A phenylalanine on a helix sits at the middle of this site, flanked by leucines, with arginines and glutamates toward the edges. It belongs to the target, a DUF5655 domain-containing protein from Alphaproteobacteria.

Target sequence: MADTAADEAPEAGAVAAYKRNFKETLKSRHSEIRLHLAHAIGKNRSFVSQISNPAYPVPIPVQHPNTIFHVTHFPPQAKAAFLRAYARAHPRRVGRLSEGSHERTLTLHLPDLGSAKRNAELDTLLQEFTRRLIGIMREK

Starting design, a 71-residue minibinder: MSKKQRERAAELVGELIISLGLLFAEAGVKVDKQTINVLGFPVVILEKGMSREELERHAKSQEERFEEYLQ

All structures and outcomes here are model predictions, and experiments might show something different. Below, residues numbered above 100 are the target's and the rest are the binder's. Each step edits the incumbent, the best design so far.

Step 1 changes glutamine 5 to glutamate, leucine 23 to isoleucine and glutamate 26 to glutamine, all on the binder's first helix. Gln5 hydrogen-bonds to the backbone of Ile136 and Glu139, Leu23 meets Leu113, Glu121 and Leu122, and Glu26 grazes Arg118. Predicted direction of binding: sharply downward. No reliable placement emerges. Glutamate cannot donate those hydrogen bonds and may repel Glu139.

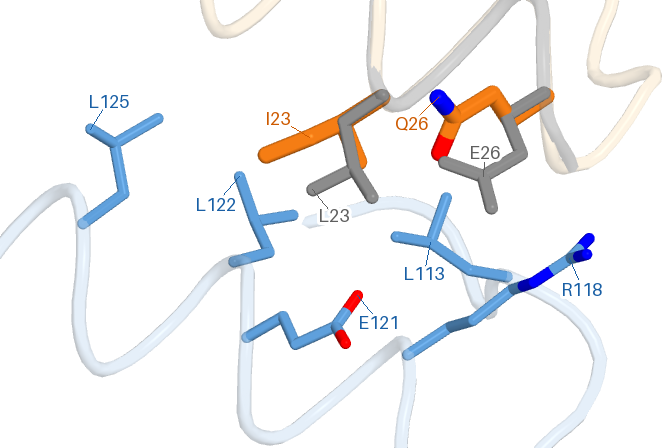
Leucine 23 to isoleucine and glutamate 26 to glutamine near Leu113, Arg118 and Leu122, with old side chains gray, new ones orange and target residues blue. These views use one predicted model apiece and draw its polar contacts as dashes; the text counts only contacts that most of the models share.

Step 2 changes glutamine 5 to leucine and leucine 16, a helix residue against Phe129, to phenylalanine. Set against the incumbent, predicted binding is about the same. Leu5 keeps its neighbors but loses the hydrogen bonds, while Phe16 adds Leu125 and Leu126. Loss and gain may cancel.

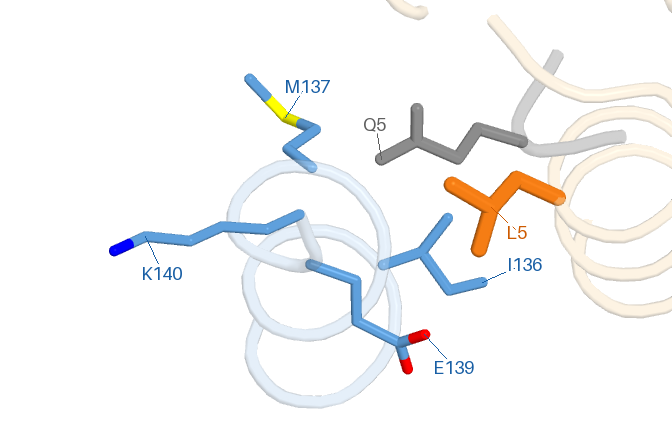
Glutamine 5 to leucine beside Ile136 and Glu139.

Step 3 changes arginine 8 to valine and leucine 16 to asparagine. Arg8, also on the helix, lies along Ile136 and pairs with Glu139. The expected effect is strongly unfavorable for binding. The docking is uncertain, plausibly because the salt bridge goes and a polar amide faces Phe129.

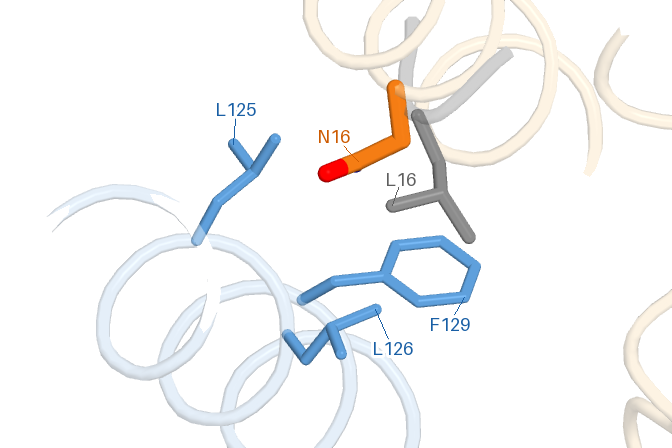
Leucine 16 to asparagine near Leu125, Leu126 and Phe129.

Step 4 changes phenylalanine 24 to leucine, glutamate 26 to lysine and valine 31 to alanine. From the helix, Phe24 covers Pro111, Leu113 and Leu122; from the following loop, Val31 touches Pro111. These edits are predicted to hurt binding badly, and the complex is unresolved. Smaller side chains probably uncover Pro111, and lysine may repel Arg118.

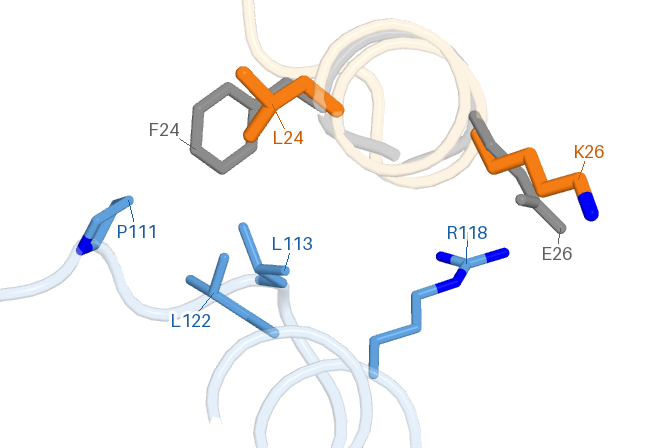
Phenylalanine 24 to leucine and glutamate 26 to lysine near Pro111, Leu113, Arg118 and Leu122.

Step 5 changes leucine 23 to serine and alanine 27, which rests against Arg118, to glycine. Modelled binding moves downward. No dependable pose remains. Serine likely leaves Leu113 and Leu122 exposed, and glycine tends to loosen a helix.

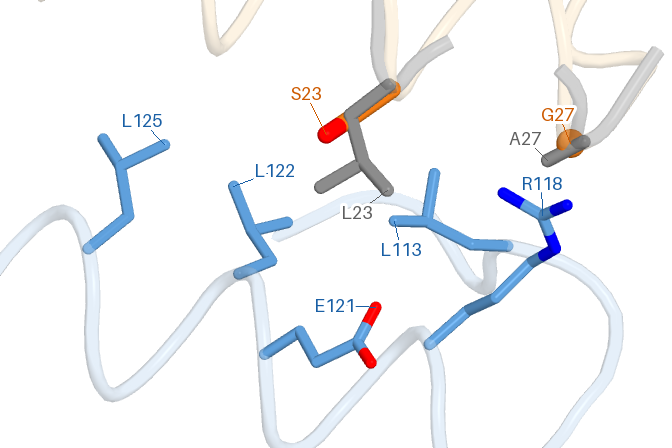
Leucine 23 to serine and alanine 27 to glycine near Leu113, Arg118 and Leu122.

Step 6 changes leucine 12 to lysine, leucine 23 to isoleucine and glutamate 26 to glutamine. Leu12 sits on the helix among Phe129, Arg132 and Leu133. The variant's computed binding is far inferior, with its position unsettled. A positive charge beside Arg132 looks costly, though the other two edits also appeared in step 1 and could be responsible.

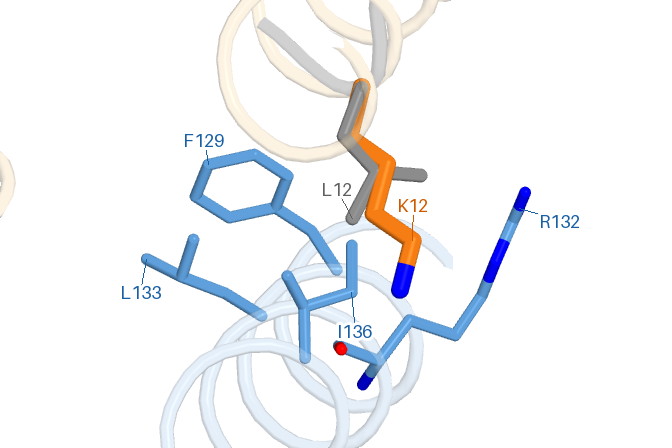
Leucine 12 to lysine, overlaid on the earlier pose, among Phe129, Arg132 and Leu133.

Step 7 changes phenylalanine 24 to proline and valine 29, a loop residue touching Leu113, to leucine. The predicted effect on binding is highly unfavorable. No trustworthy contacts can be read, but proline removes the aromatic ring and probably disrupts the helix.

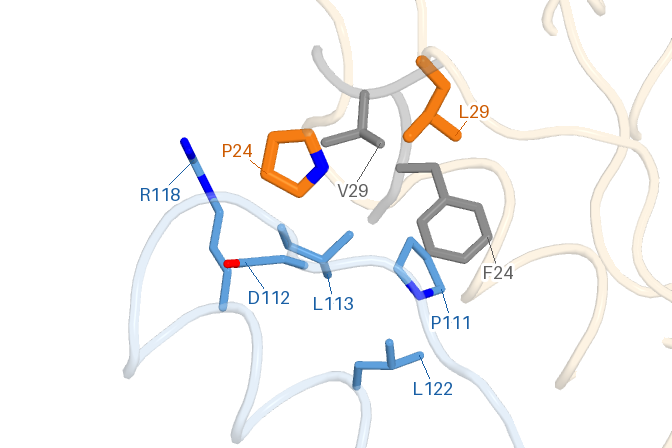
Phenylalanine 24 to proline and valine 29 to leucine, overlaid on the earlier pose, near Pro111, Leu113 and Leu122.

Step 8 changes leucine 16 to valine, facing Phe129, and glutamate 26 to aspartate, near Arg118. The pair is expected to hurt binding. Asp26 gains a salt bridge with Arg118 and Val16 still touches Phe129, but Leu39 loses Leu133. The shorter valine may shift how the binder sits.

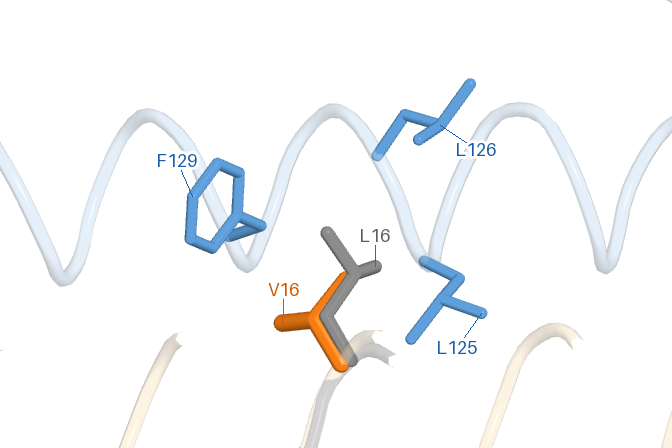
Leucine 16 to valine near Leu125, Leu126 and Phe129.

Step 9 changes leucine 12 to tryptophan, valine 13 to isoleucine and valine 38 to isoleucine. All three contact Phe129, the first two from the helix and Val38 from a strand. Predicted direction: steeply downward. The binder finds no clear seat, perhaps because three enlargements overcrowd one ring.

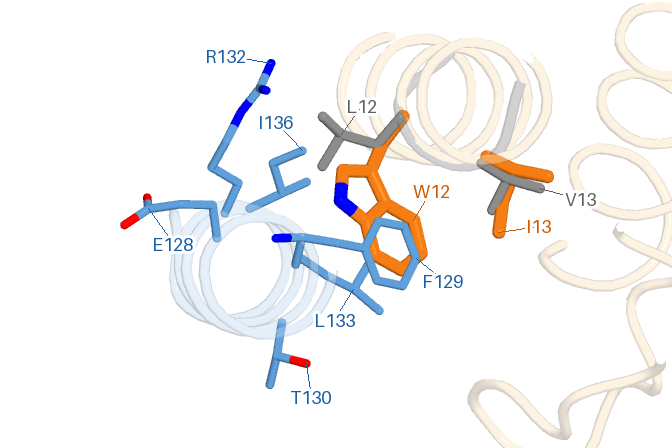
Leucine 12 to tryptophan and valine 13 to isoleucine, overlaid on the earlier pose, around Phe129, Arg132 and Leu133.

Step 10 changes lysine 4 to arginine and phenylalanine 24 to tyrosine. Lys4, early in the helix, has no lasting target contact; Phe24 covers Pro111, Leu113 and Leu122. Against the incumbent, predicted binding is superior, and both edits carry forward. Tyr24 keeps the same partners and Arg4 acquires none, so the contacts leave the gain unexplained.

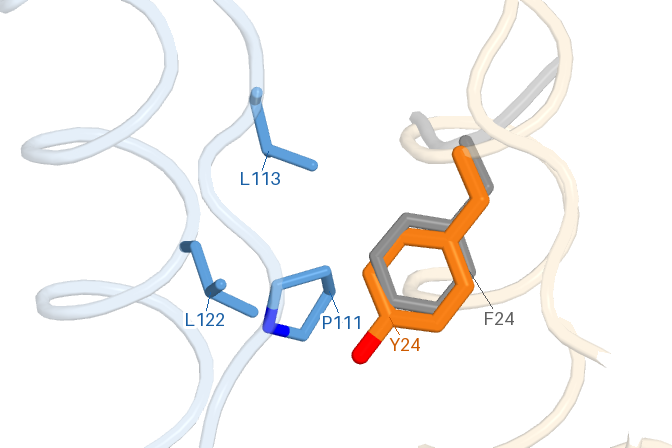
Phenylalanine 24 to tyrosine beside Pro111, Leu113 and Leu122.

Step 11 changes arginine 8 to lysine, leucine 16 to asparagine and glutamate 26 to phenylalanine, at the positions facing Glu139, Phe129 and Arg118. The computed effect is very unfavorable for binding, and placement is doubtful. Lysine preserves the charge, so suspicion falls on the polar Asn16, shared with step 3 but never tested alone.

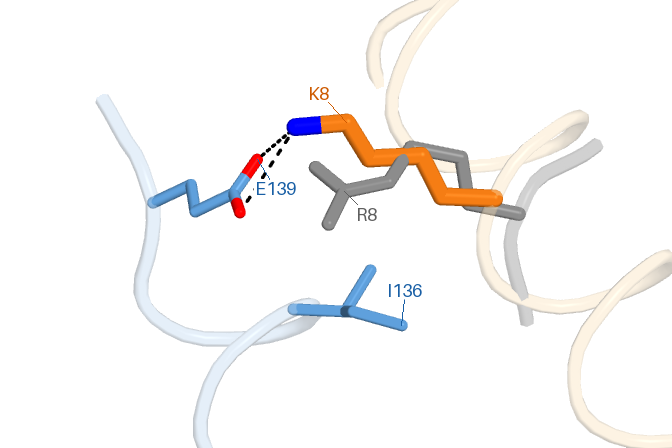
Arginine 8 to lysine beside Ile136 and Glu139.

Step 12 changes tyrosine 24 to histidine, valine 29 to threonine and valine 38 to alanine. The first two share Leu113, and Val38 meets Phe129. This is predicted to hurt binding greatly. No convincing complex forms, possibly because each edit withdraws nonpolar surface from a hydrophobic partner.

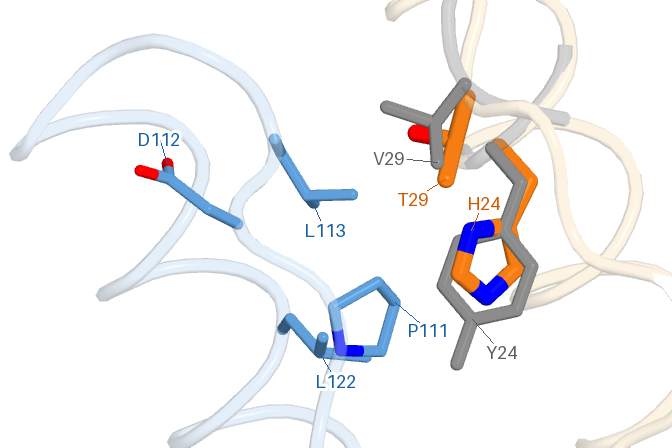
Tyrosine 24 to histidine and valine 29 to threonine near Pro111, Leu113 and Leu122.

Step 13 changes alanine 27 to histidine, glutamine 34 to serine and leucine 39 to valine. Ala27 now touches Leu113 and Arg118, Gln34 on the strand brushes His109, Leu110 and Pro111, and Leu39 in a loop meets Leu133 and Met137. Modelled binding heads far downward, with no firm pose. Valine may fall short of Leu39's partners, and histidine may crowd the helix end.

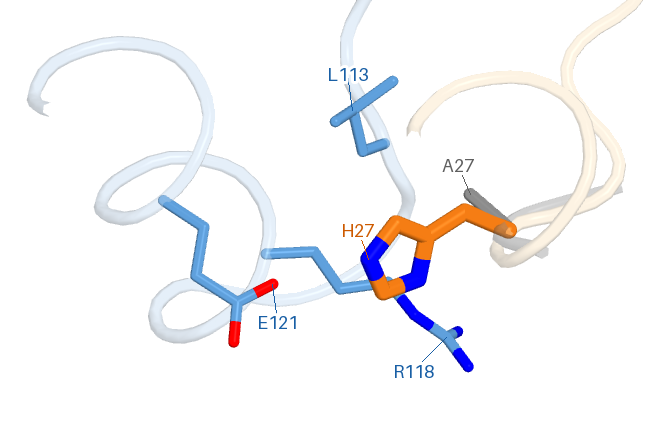
Alanine 27 to histidine, overlaid on the earlier pose, near Leu113, Arg118 and Glu121.

Step 14 changes glutamate 26 to aspartate and asparagine 37, on the strand, to proline. The old residues only skim Arg118 and Leu106, respectively. The variant's predicted binding surpasses the incumbent's, and both edits stay. Asp26 pairs with Arg118, and Pro37 sets its nonpolar ring against Leu106. Either could help, and the result suggests that Val16 was the liability in step 8.

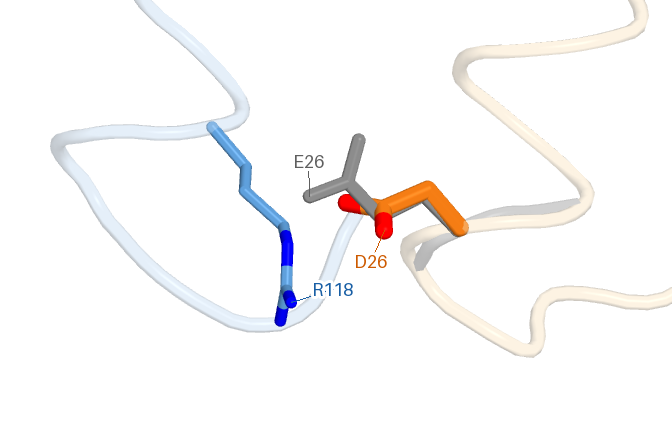
Glutamate 26 to aspartate beside Arg118.

Step 15 changes alanine 9 to leucine and serine 19 to isoleucine, both on the helix. Ala9 lightly touches Leu133 and Ile136, and Ser19 lies against Leu125. The expected effect on binding is markedly unfavorable, and the docking becomes unreliable. Small residues may be what lets the two helices approach closely.

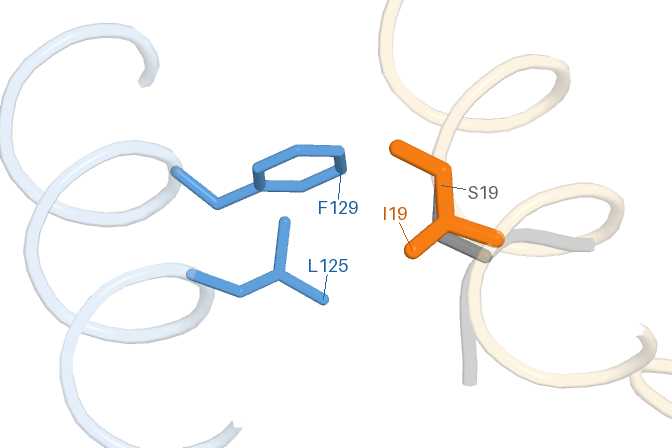
Serine 19 to isoleucine near Leu125 and Phe129.

Step 16 changes leucine 12 to tyrosine and valine 29 to tryptophan. Leu12 contacts Phe129, Arg132, Leu133 and now Ile136; Val29 contacts Leu113. The edits are predicted to hurt binding severely. Tyr12 loses Leu133, while Trp29 adds Pro111. Large rings probably fit poorly at one or both positions, despite the added contact.

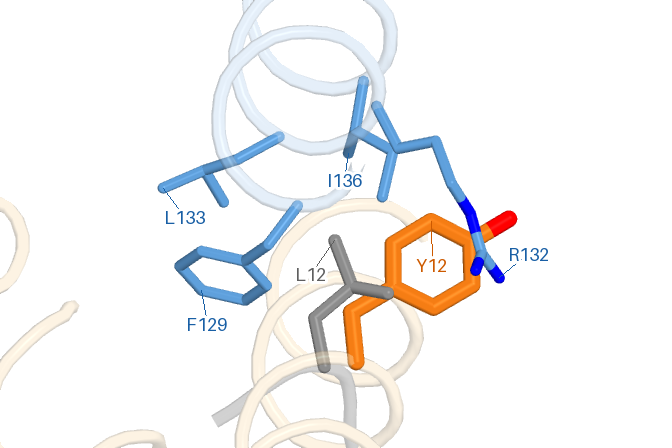
Leucine 12 to tyrosine among Phe129, Arg132, Leu133 and Ile136.

Step 17 changes alanine 27 to histidine, valine 31 to leucine and valine 38 to phenylalanine. Ala27 touches Leu113 and Arg118, Val31 touches Pro111, and Val38 touches Phe129. Computed direction of binding: downward. His27 hydrogen-bonds to Arg118 but gives up Leu113, and the other two keep their partners. Asp26 loses its salt bridge and Val29 trades Leu113 for Pro111, suggesting that extra bulk displaces this corner.

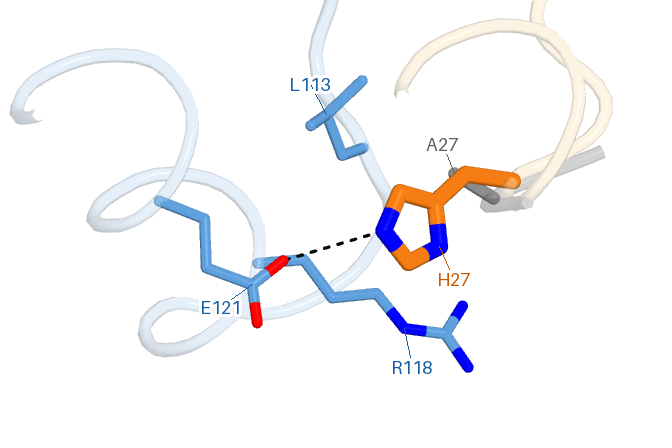
Alanine 27 to histidine near Leu113, Arg118 and Glu121.

Step 18 changes leucine 20 to methionine, valine 29 to isoleucine and glutamine 34 to isoleucine. Leu20 meets Leu125 from the helix, Val29 meets Leu113, and Gln34 skirts His109 through Pro111. Predicted binding is superior to the incumbent's, and all three are kept. Met20 also reaches Leu122, Ile29 retains Leu113, and Ile34 settles against Pro111. Tyr24 gains a hydrogen bond to the Pro111 backbone, while Ala27 loses Leu113. Modest nonpolar extensions seem to fill gaps, though none is isolated.

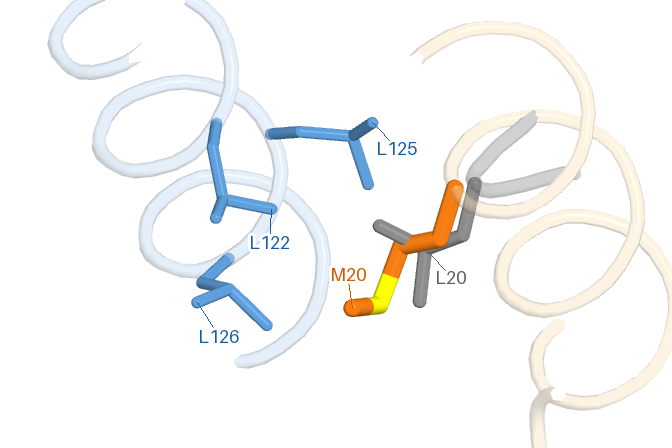
Leucine 20 to methionine near Leu122, Leu125 and Leu126.

That design is the overall best, carrying Arg4, Met20, Tyr24, Asp26, Ile29, Ile34 and Pro37. Its interface is confidently modelled, and its predicted binding is far better than the start's.

Final sequence: MSKRQRERAAELVGELIISMGLLYADAGIKVDKITIPVLGFPVVILEKGMSREELERHAKSQEERFEEYLQ

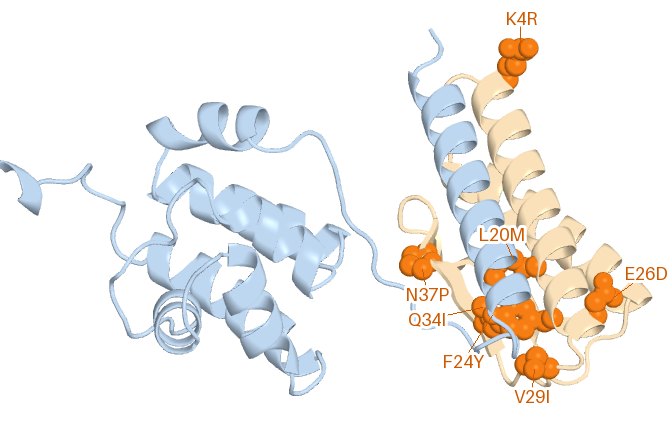
The final complex, with the target pale blue, the binder pale orange and side chains that differ from the start as orange spheres.

The predictions favor a close hydrophobic fit around the target's Phe129, supplied by Leu12, Val13, Leu16 and Val38, with Leu39 covering Leu133 and Met137. Position 16 appears to need a nonpolar side chain of at least leucine's size. Toward Pro111, Leu113 and Leu122, they favor tyrosine at 24, leucine at 23, flexible methionine at 20 and isoleucines at 29 and 34. On the strand, Ile36 and Pro37 cover Leu108 and Leu106.

Polar residues suit the rim. In the final model Arg4 and Arg8 pair with Glu139, Glu15 pairs with Arg132, and Gln5 bonds to the target's backbone. Asp26 is less certain, since its salt bridge to Arg118 is absent from that model.

The predictions disfavor charge or large rings at 12, polar residues at 16 and 23, loss of the phenyl ring at 24, and added bulk at 9, 19 and 27. Because every step combines edits, these preferences remain inferences.